# Designing a helical minibinder against a Bizionia DUF4377 protein

A site made mostly of loops poses a double chemical problem. Its exposed backbone groups need hydrogen-bond partners once water is displaced, while the aromatic and aliphatic side chains among them need close nonpolar cover. The DUF4377 domain-containing protein from Bizionia presents such a site, and the binder facing it is a helical minibinder of 84 residues.

Target sequence: MKLENILFGLIVLITFSCSHTDATIMYIANEQVDCVGVSPQKCMQIKFNSQDDWTFYYGQIEGFTFETGYYYKLSVSKETMANPPADASSIKYTLVEILEKSTTAID

Starting binder: SLEKAFEKLIKRLKKLLKKVPDPKQRKKIIKFVKKTFKKIMKKKISLSKAQKEAIKFLKKNKVDPKLAMHIMMLIQEAYENRNQ

The predicted pose of the binder on its target:
């Protein structure tokens, strides 16, 4: 009992310590837009600072489902994959937390 | 290193361009992407501006839509790696 509780507590502490790395703020605009110019592909619009211009995002954010009509402020973690598939990015963002979801712009 | 990250992205671009039969088009695309990467690495262009310029270039040169999307992903990745 006590040994198993200590082991579970150690595992949880170790995983939290190892997983805290590169969380960052990501802003998402309320609409997806044409982002290739020669195809019907639409992209989320993102920025990492509230004062930046919107940019197109050509990927997915693991754990996040975009809903049209809402601006988002997210906490995301960044991971670089050593051997990505040939036609995929080596950079993966994962949702840590939705900090804000609003029908009006977030600054 | 920044040089190694840049070289990896250009190698991936050249792989993607194997599907493009016209060597003139391949060279034009490589030149454009290398120029964009240089601006990104020197911090002389915002991502927003780099993306708008690239979309205009890809549209003007009638680049295959799937290839165009992968090129845009490479530019995004180069920007993410600009501080290495």
């Amino acid at each position: 009992m006590k040994l198993e509780n200590i082991l579970f507590g150690l595992i949880v502490l170790i995983t939290f310590s190892c997983s805290h790395t590169d969380a960052t703020i990501m802003y998402i605009a309320n609409e997806q837009v044409d982002c290739v110019g020669v195809s019907p592909q639409k992209c989320m619009q993102i920025k990492f600072n509230s004062q930046d211009d919107w940019t197109f995002y050509y990927g997915q954010i693991e754990g996040f489902t975009f809903e049209t009509g809402y601006y988002y402020k997210l906490s995301v973690s960044k991971e670089t994959m050593a051997n990505p598939p040939a036609d995929a990015s080596s950079i993966k963002y994962t949702l840590v937390e939705i900090l804000e979801k609003s029908t009006t712009a977030i600054d | 290193s920044l040089e190694k990250a840049f070289e990896k992205l250009i190698k991936r671009l050249k792989k993607l361009l194997k599907k493009v039969p016209d060597p003139k088009q391949r060279k034009k695309i490589i030149k454009f992407v290398k120029k964009t990467f240089k601006k990104i690495m020197k911090k002389k262009i915002s991502l927003s501006k780099a993306q708008k310029e690239a979309i205009k270039f890809l549209k003007k040169n009638k680049v295959d839509p799937k290839l165009a999307m992968h090129i845009m992903m490479l530019i995004q990745e180069a920007y993410e790696n600009r501080n290495q």

All structures and binding effects described here are computed, and none is measured in a laboratory. Each mutant is built on the parent sequence, meaning the best design up to that point, and is compared with it.

At the start, binder helix 3 lies against target Cys35, Val38, Thr55 and Phe56. Helix 4 runs past target Tyr57 and Tyr58 to the stretch from Asp87 to Tyr93, which helix 1 also reaches through binder Arg12.

## The target loop from Pro84 to Ser90

The first mutant combines L16R in helix 1 with L74R in helix 4. Neither leucine has a lasting contact with the target. In the model, the interface after these replacements is plausibly more stable. Binder Arg74 hydrogen-bonds to the backbone of target Ala88, while binder Arg16 stays unengaged. Binder Arg12 adds contacts with target Pro84 and Pro85, and binder His70 loses its hold on target Asp87. Arginine's long reach toward backbone carbonyls may explain the gain, although neither replacement is tested alone. Both are carried forward.

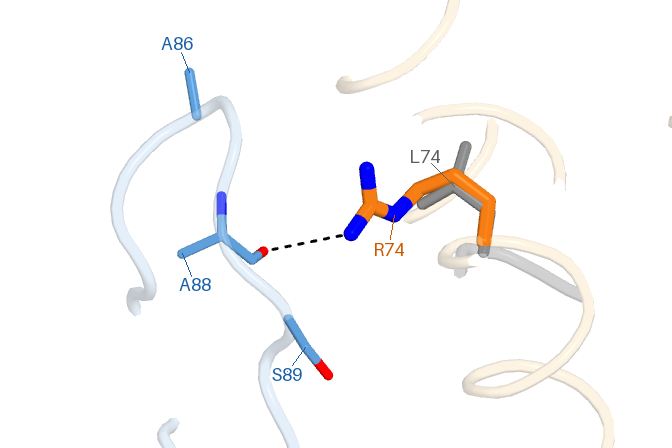
L74R is shown near target Ala86, Ala88 and Ser89, with the old side chain gray, the new one orange and the target's residues blue. These views use one predicted model apiece and draw its polar contacts as dashes; the discussion ignores those that don't recur across predictions.

Next come R12L and M73Y. Binder Arg12 rests on target Pro84 and bonds to the backbone of Pro85, Ala86 and Ala88, while binder Met73 lies against target Tyr58. This variant is predicted to lose affinity. The tyrosine bonds to the backbone of target Tyr58 and covers Asp87 through Ser89, but the leucine finds no stable contact. Losing the arginine's hydrogen bonds may outweigh whatever the ring adds.

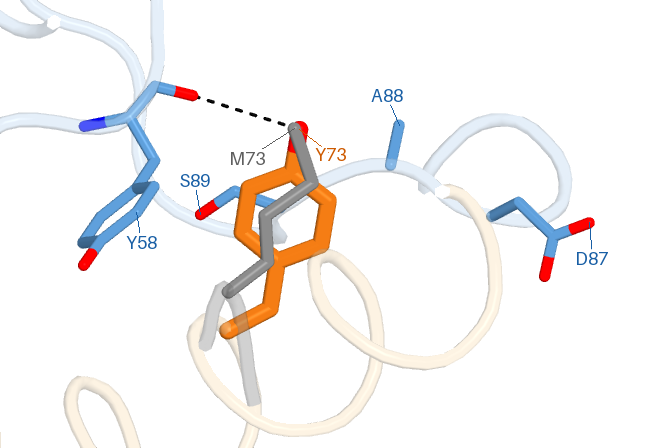
M73Y is shown with target Tyr58, Asp87, Ala88 and Ser89.

H70V replaces a binder histidine that only grazes target Ala86 and Asp87. Probably, going by the prediction, it leaves the binder holding the target about as tightly. The valine sits against target Asp87, which also forms a salt bridge with binder Arg16, while binder Arg12 loses its bond to target Pro85. These small changes may cancel, and the parent sequence stays.

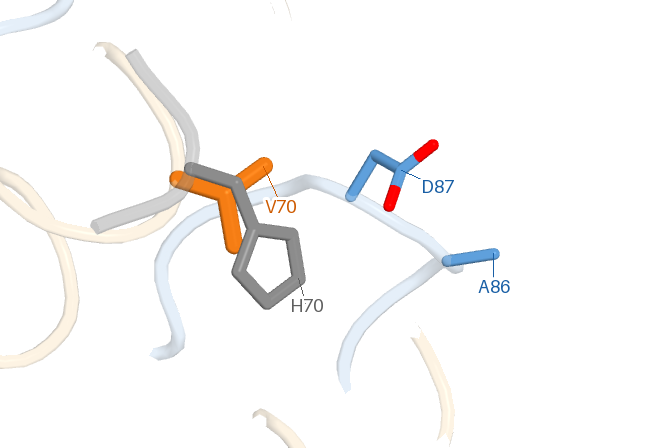
H70V appears beside target Ala86 and Asp87.

E77K reverses the charge of binder Glu77, which hydrogen-bonds to target Ser89 and Ser90 and touches Ile91. Assuming the binder acquires it, the complex is expected to be about as stable as before. The lysine bonds to the backbone of target Ala88, and binder Arg16 and Arg74 form salt bridges with target Asp87. These gains may offset the contacts that binder Arg12 loses with target Pro84, Pro85 and Ala88. The replacement is not kept.

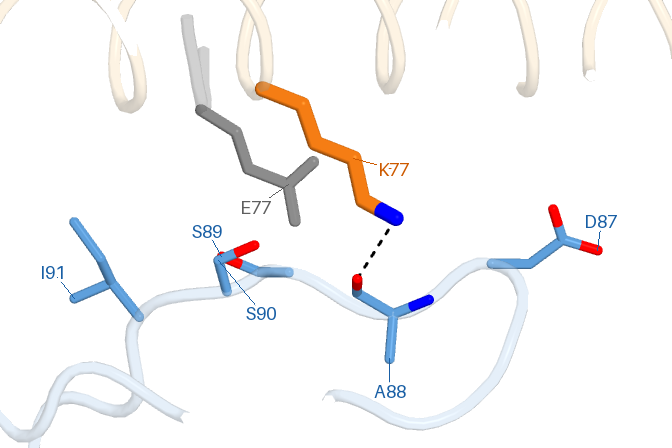
E77K is drawn with target residues Asp87 through Ile91.

Q76Y and E77L change that glutamate together with binder Gln76, which lies on target Tyr57 and bonds to the backbone of Tyr58. After both, the computed affinity is lower. The tyrosine still touches target Tyr57 and the leucine touches target Ile91, but neither makes a hydrogen bond, and binder Arg12 again loses loop contacts. Packing alone seems a poor substitute for this polar pair.

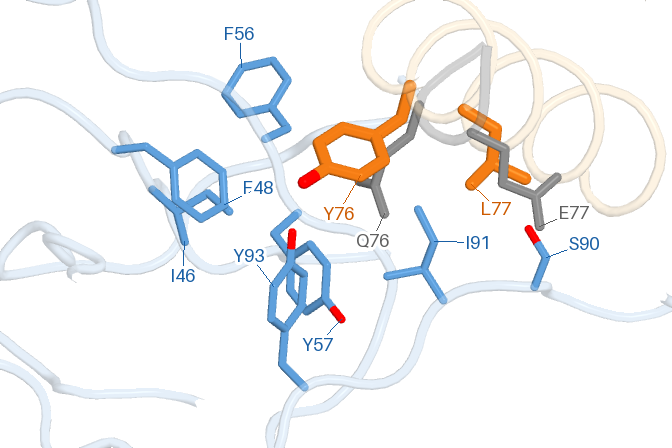
Q76Y and E77L are shown among target residues including Phe56, Tyr57, Ser90 and Ile91.

## The patch around target Tyr93 and the adjoining loop

E80H alters the end of helix 4, where binder Glu80 forms a salt bridge with target Lys78, touches Ile91 and hydrogen-bonds to Tyr93. Carrying it, the binder is predicted to bind better than the parent sequence. Binder His80 nestles against target Phe48, Tyr57 and Tyr93, keeps a bond to Tyr93, and makes a backbone hydrogen bond with Lys78. An imidazole can both pack among aromatic rings and hydrogen-bond, which probably more than repays the lost salt bridge. E80H joins the parent sequence.

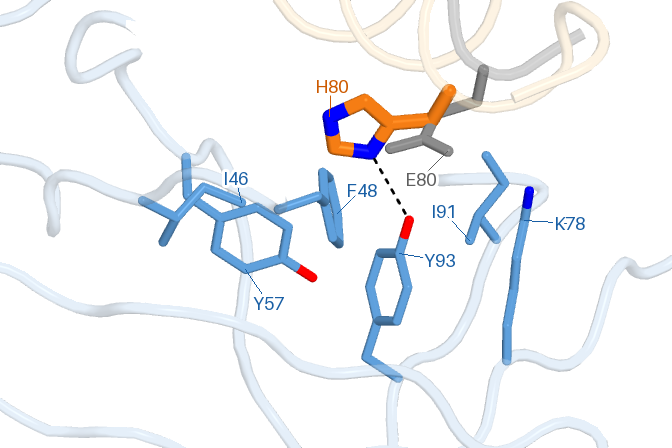
E80H is shown with target Ile46, Phe48, Tyr57, Lys78, Ile91 and Tyr93.

R12Y and S48W introduce aromatic rings at separate sites. Binder Arg12 touches target Pro84 and bonds to the backbone of Ala86 and Ala88, whereas binder Ser48 merely brushes target Asp53 through Thr55. The modelled interface is plausibly far less stable. The tyrosine retains only the bond to target Ala86, and the tryptophan lies on target Thr55 and Phe56. A lone hydroxyl may be unable to replace arginine's several donors, and the tryptophan may crowd helix 3, but the two effects cannot be separated.

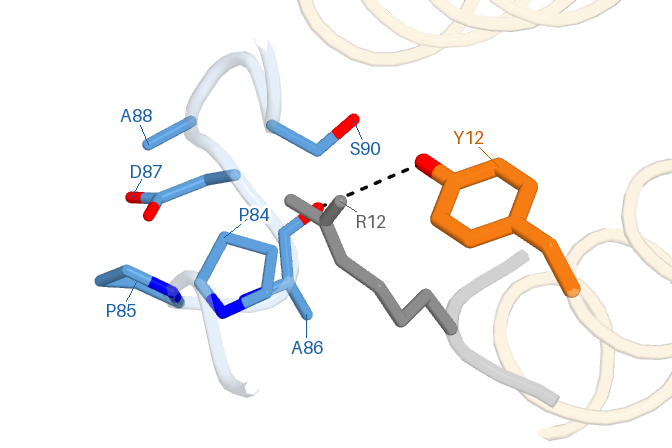
R12Y is drawn with target Pro84 through Ala88 and Ser90.

H70V returns in the new parent sequence, where binder His70 touches and hydrogen-bonds to target Asp87. The variant roughly keeps its predicted affinity. Valine preserves the packing without the bond, suggesting that the bond contributes little overall. Histidine is retained.

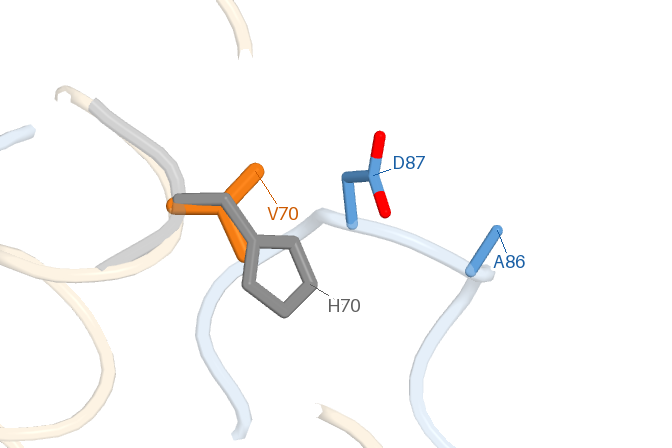
H70V is shown again with target Ala86 and Asp87.

## Target Phe56 to Tyr58 and the flanking surfaces

Q51L is paired with H80L. Binder Gln51 lies against target Phe56 and bonds to its backbone, and binder His80 occupies the aromatic patch. The prediction is that the pair probably leaves the binder attached less tightly. Binder Leu51 touches target Phe56 and Tyr58 but cannot make the glutamine's bond. Binder Leu80 touches target Phe48 and Ile91 and keeps the backbone bond with Lys78, but loses Tyr57 and Tyr93. Either position may need a polar group as well as a packing surface.

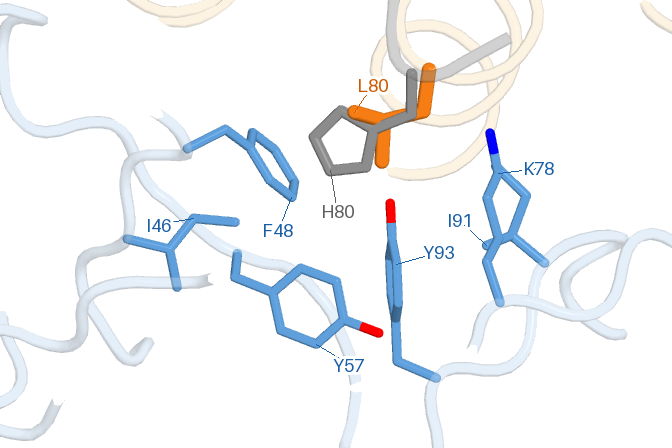
H80L is shown with target Ile46, Phe48, Tyr57, Lys78, Ile91 and Tyr93.

Q51K changes only the binder glutamine that bonds to target Phe56. With this replacement, the complex is expected to be far less stable. No reliable binding arrangement emerges, so there are no new contacts to interpret. One possibility is that this spot suits a neutral amide, which can both donate and accept hydrogen bonds, and penalizes a partly buried charge.

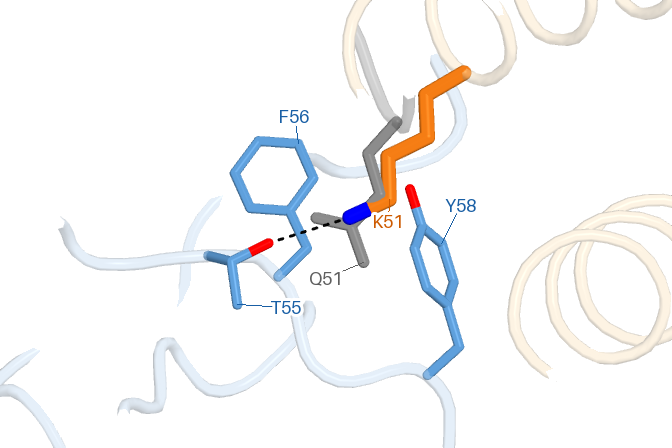
Q51K is drawn with target Thr55, Phe56 and Tyr58.

A68Y and N81I act toward opposite ends of helix 4. Binder Ala68 scarcely reaches target Val36 and Val38, and binder Asn81 rests on target Ile91. After these replacements, the predicted affinity is lower. The tyrosine covers both valines and the isoleucine keeps the asparagine's contact, but binder Ile55 and Pro65 lose target Cys35 and Ser39, respectively. The added bulk may disturb neighboring packing.

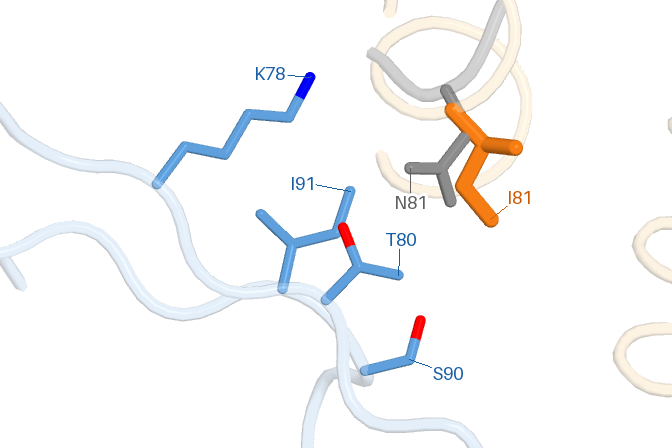
N81I appears with target Lys78, Thr80, Ser90 and Ile91.

Q76N and E77P replace binder Gln76, which engages target Tyr57 and Tyr58, and binder Glu77, which engages target Ser89 through Ile91. Carrying both, the binder is predicted to bind far worse than the parent sequence. It shifts on the target, with the asparagine just grazing target Phe56 and the proline making no lasting contact. The shorter amide probably cannot reach the backbone of target Tyr58, and proline may distort the helix.

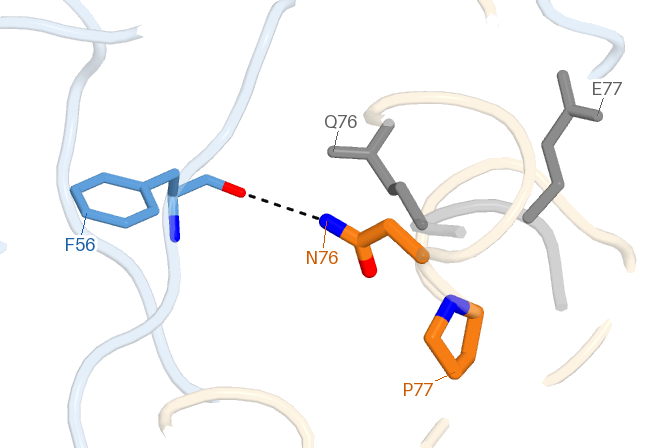
Q76N and E77P are shown near target Phe56, with the old binder laid onto the new pose.

K59E and Q76D place acids at binder Lys59, which touches target Gly37, and at the glutamine that bonds to target Tyr58. The resulting interface is plausibly less stable, as modelled. The glutamate has no persistent partner, the aspartate only brushes target Ile91, and binder His80 loses target Tyr57. Aspartate is shorter than glutamine and lacks its donor group, which may explain the lost backbone bond, though K59E could also contribute to the outcome.

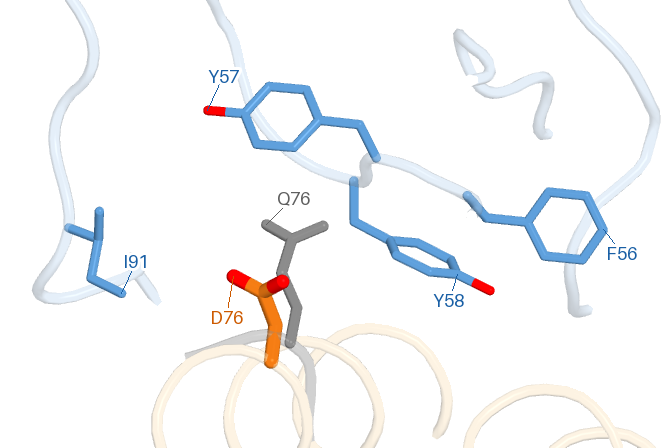
Q76D is shown with target Phe56, Tyr57, Tyr58 and Ile91.

Q51M and M73F replace binder Gln51, at target Phe56, and binder Met73, which now touches target Ser89. This variant suffers a large loss of predicted affinity. The binder cannot be placed with confidence, so contacts offer no explanation. Methionine lacks the amide, like the other replacements at binder position 51, but the rigid phenylalanine may matter too.

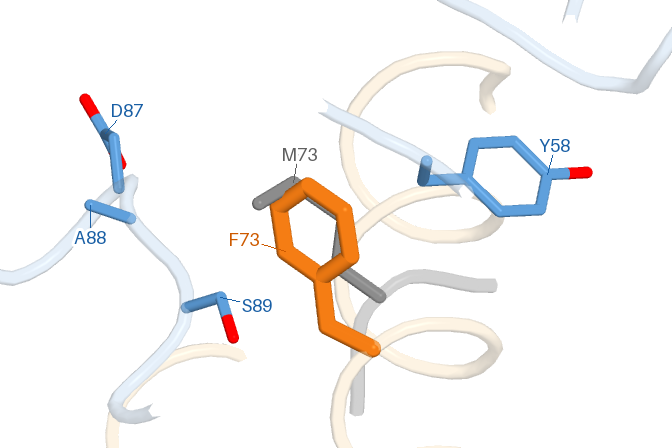
M73F is drawn with target Tyr58, Asp87, Ala88 and Ser89.

## The rim at target Trp54 and the serines of the loop

Q25L and S48A change binder Gln25, which has no regular target contact, and binder Ser48, which skims target Asp53 through Thr55. In the model, they probably leave binding about as tight as before. The leucine remains unengaged and the alanine skims the same residues, so neither change seems to affect the interface much. Neither is carried forward.

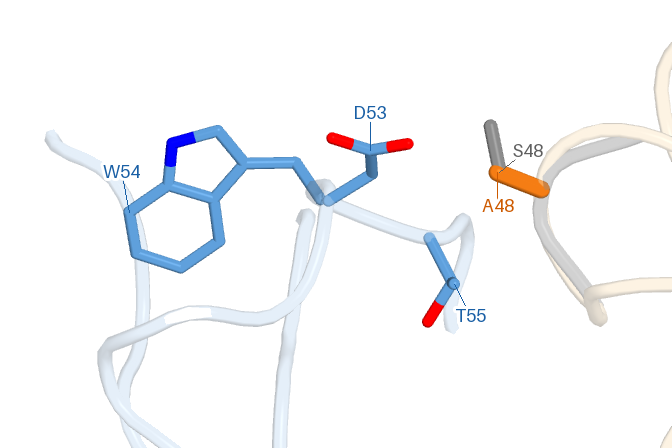
S48A appears beside target Asp53, Trp54 and Thr55.

E77R replaces the binder glutamate that bonds to target Ser89 and the backbone of Ser90 and touches Ile91. Assuming the binder acquires it, the complex is predicted to be less stable. Binder Arg77 reaches target Pro84 and Ser90 and bonds to the backbone of Pro85 and Ala88, while binder Arg12 loses target Pro84, Ala86 and Ala88. The two arginines may compete for one loop. Lysine also displaces binder Arg12 in the earlier parent sequence, but there new salt bridges may compensate.

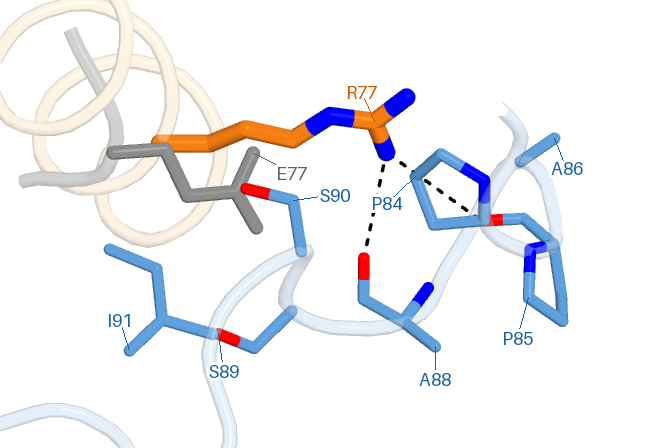
E77R is shown with target residues including Pro84, Pro85, Ala88 and Ser90.

E77Y puts a ring in place of the same glutamate beside the target's serines. After this replacement, the computed affinity is much lower. The tyrosine lies on target Ser90 and Ile91 without hydrogen-bonding, binder Arg12 loses target Pro84 and Ala88, and binder Pro65 loses target Ser39. Bulk without compensating polar contacts probably fits this loop poorly.

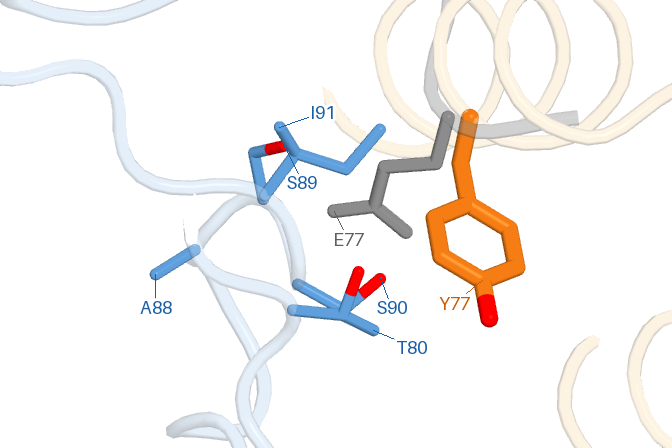
E77Y is drawn with target Thr80 and Ala88 through Ile91.

## The interface as a whole

The best design carries L16R, L74R and E80H. It is predicted to bind far better than the starting binder, and its interface is modelled with confidence.

Final binder: SLEKAFEKLIKRLKKRLKKVPDPKQRKKIIKFVKKTFKKIMKKKISLSKAQKEAIKFLKKNKVDPKLAMHIMMRIQEAYHNRNQ

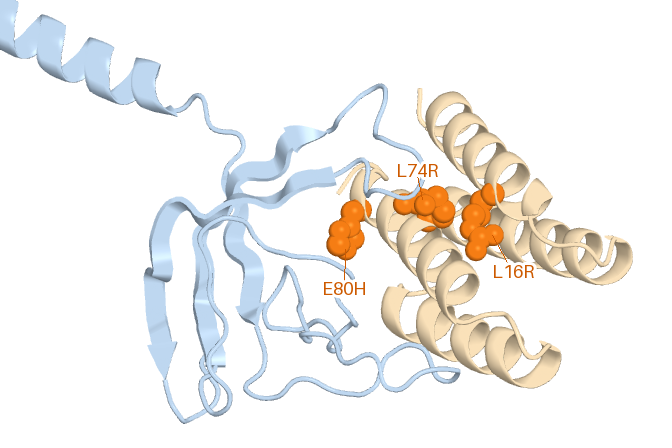
The final complex is shown with the target pale blue, the binder pale orange and the side chains that differ from the start as orange spheres.

The predictions favor a binder that hydrogen-bonds to the target's exposed backbone while packing beside it. That means glutamines at binder positions 51 and 76 for target Phe56 and Tyr58, and arginines at positions 12 and 74 for the target loop around Ala88. Of these, only position 51 is changed alone, so the case for the others rests on paired replacements. At binder position 80, histidine is favored for combining aromatic packing with a bond to target Tyr93. At binder position 77, glutamate suits the target's serines, and lysine is the only tested alternative that holds level. Binder Leu47, Ile55, Pro65, Met69, Met72 and Met73 supply the surrounding nonpolar cover, while positions 48 and 70 tolerate alanine and valine, respectively.

The predictions argue against replacing either interface glutamine, removing binder Arg12, or putting arginine, tyrosine or probably proline at binder position 77. Above all, they disfavor trading a hydrogen bond to the target's backbone for extra hydrophobic bulk.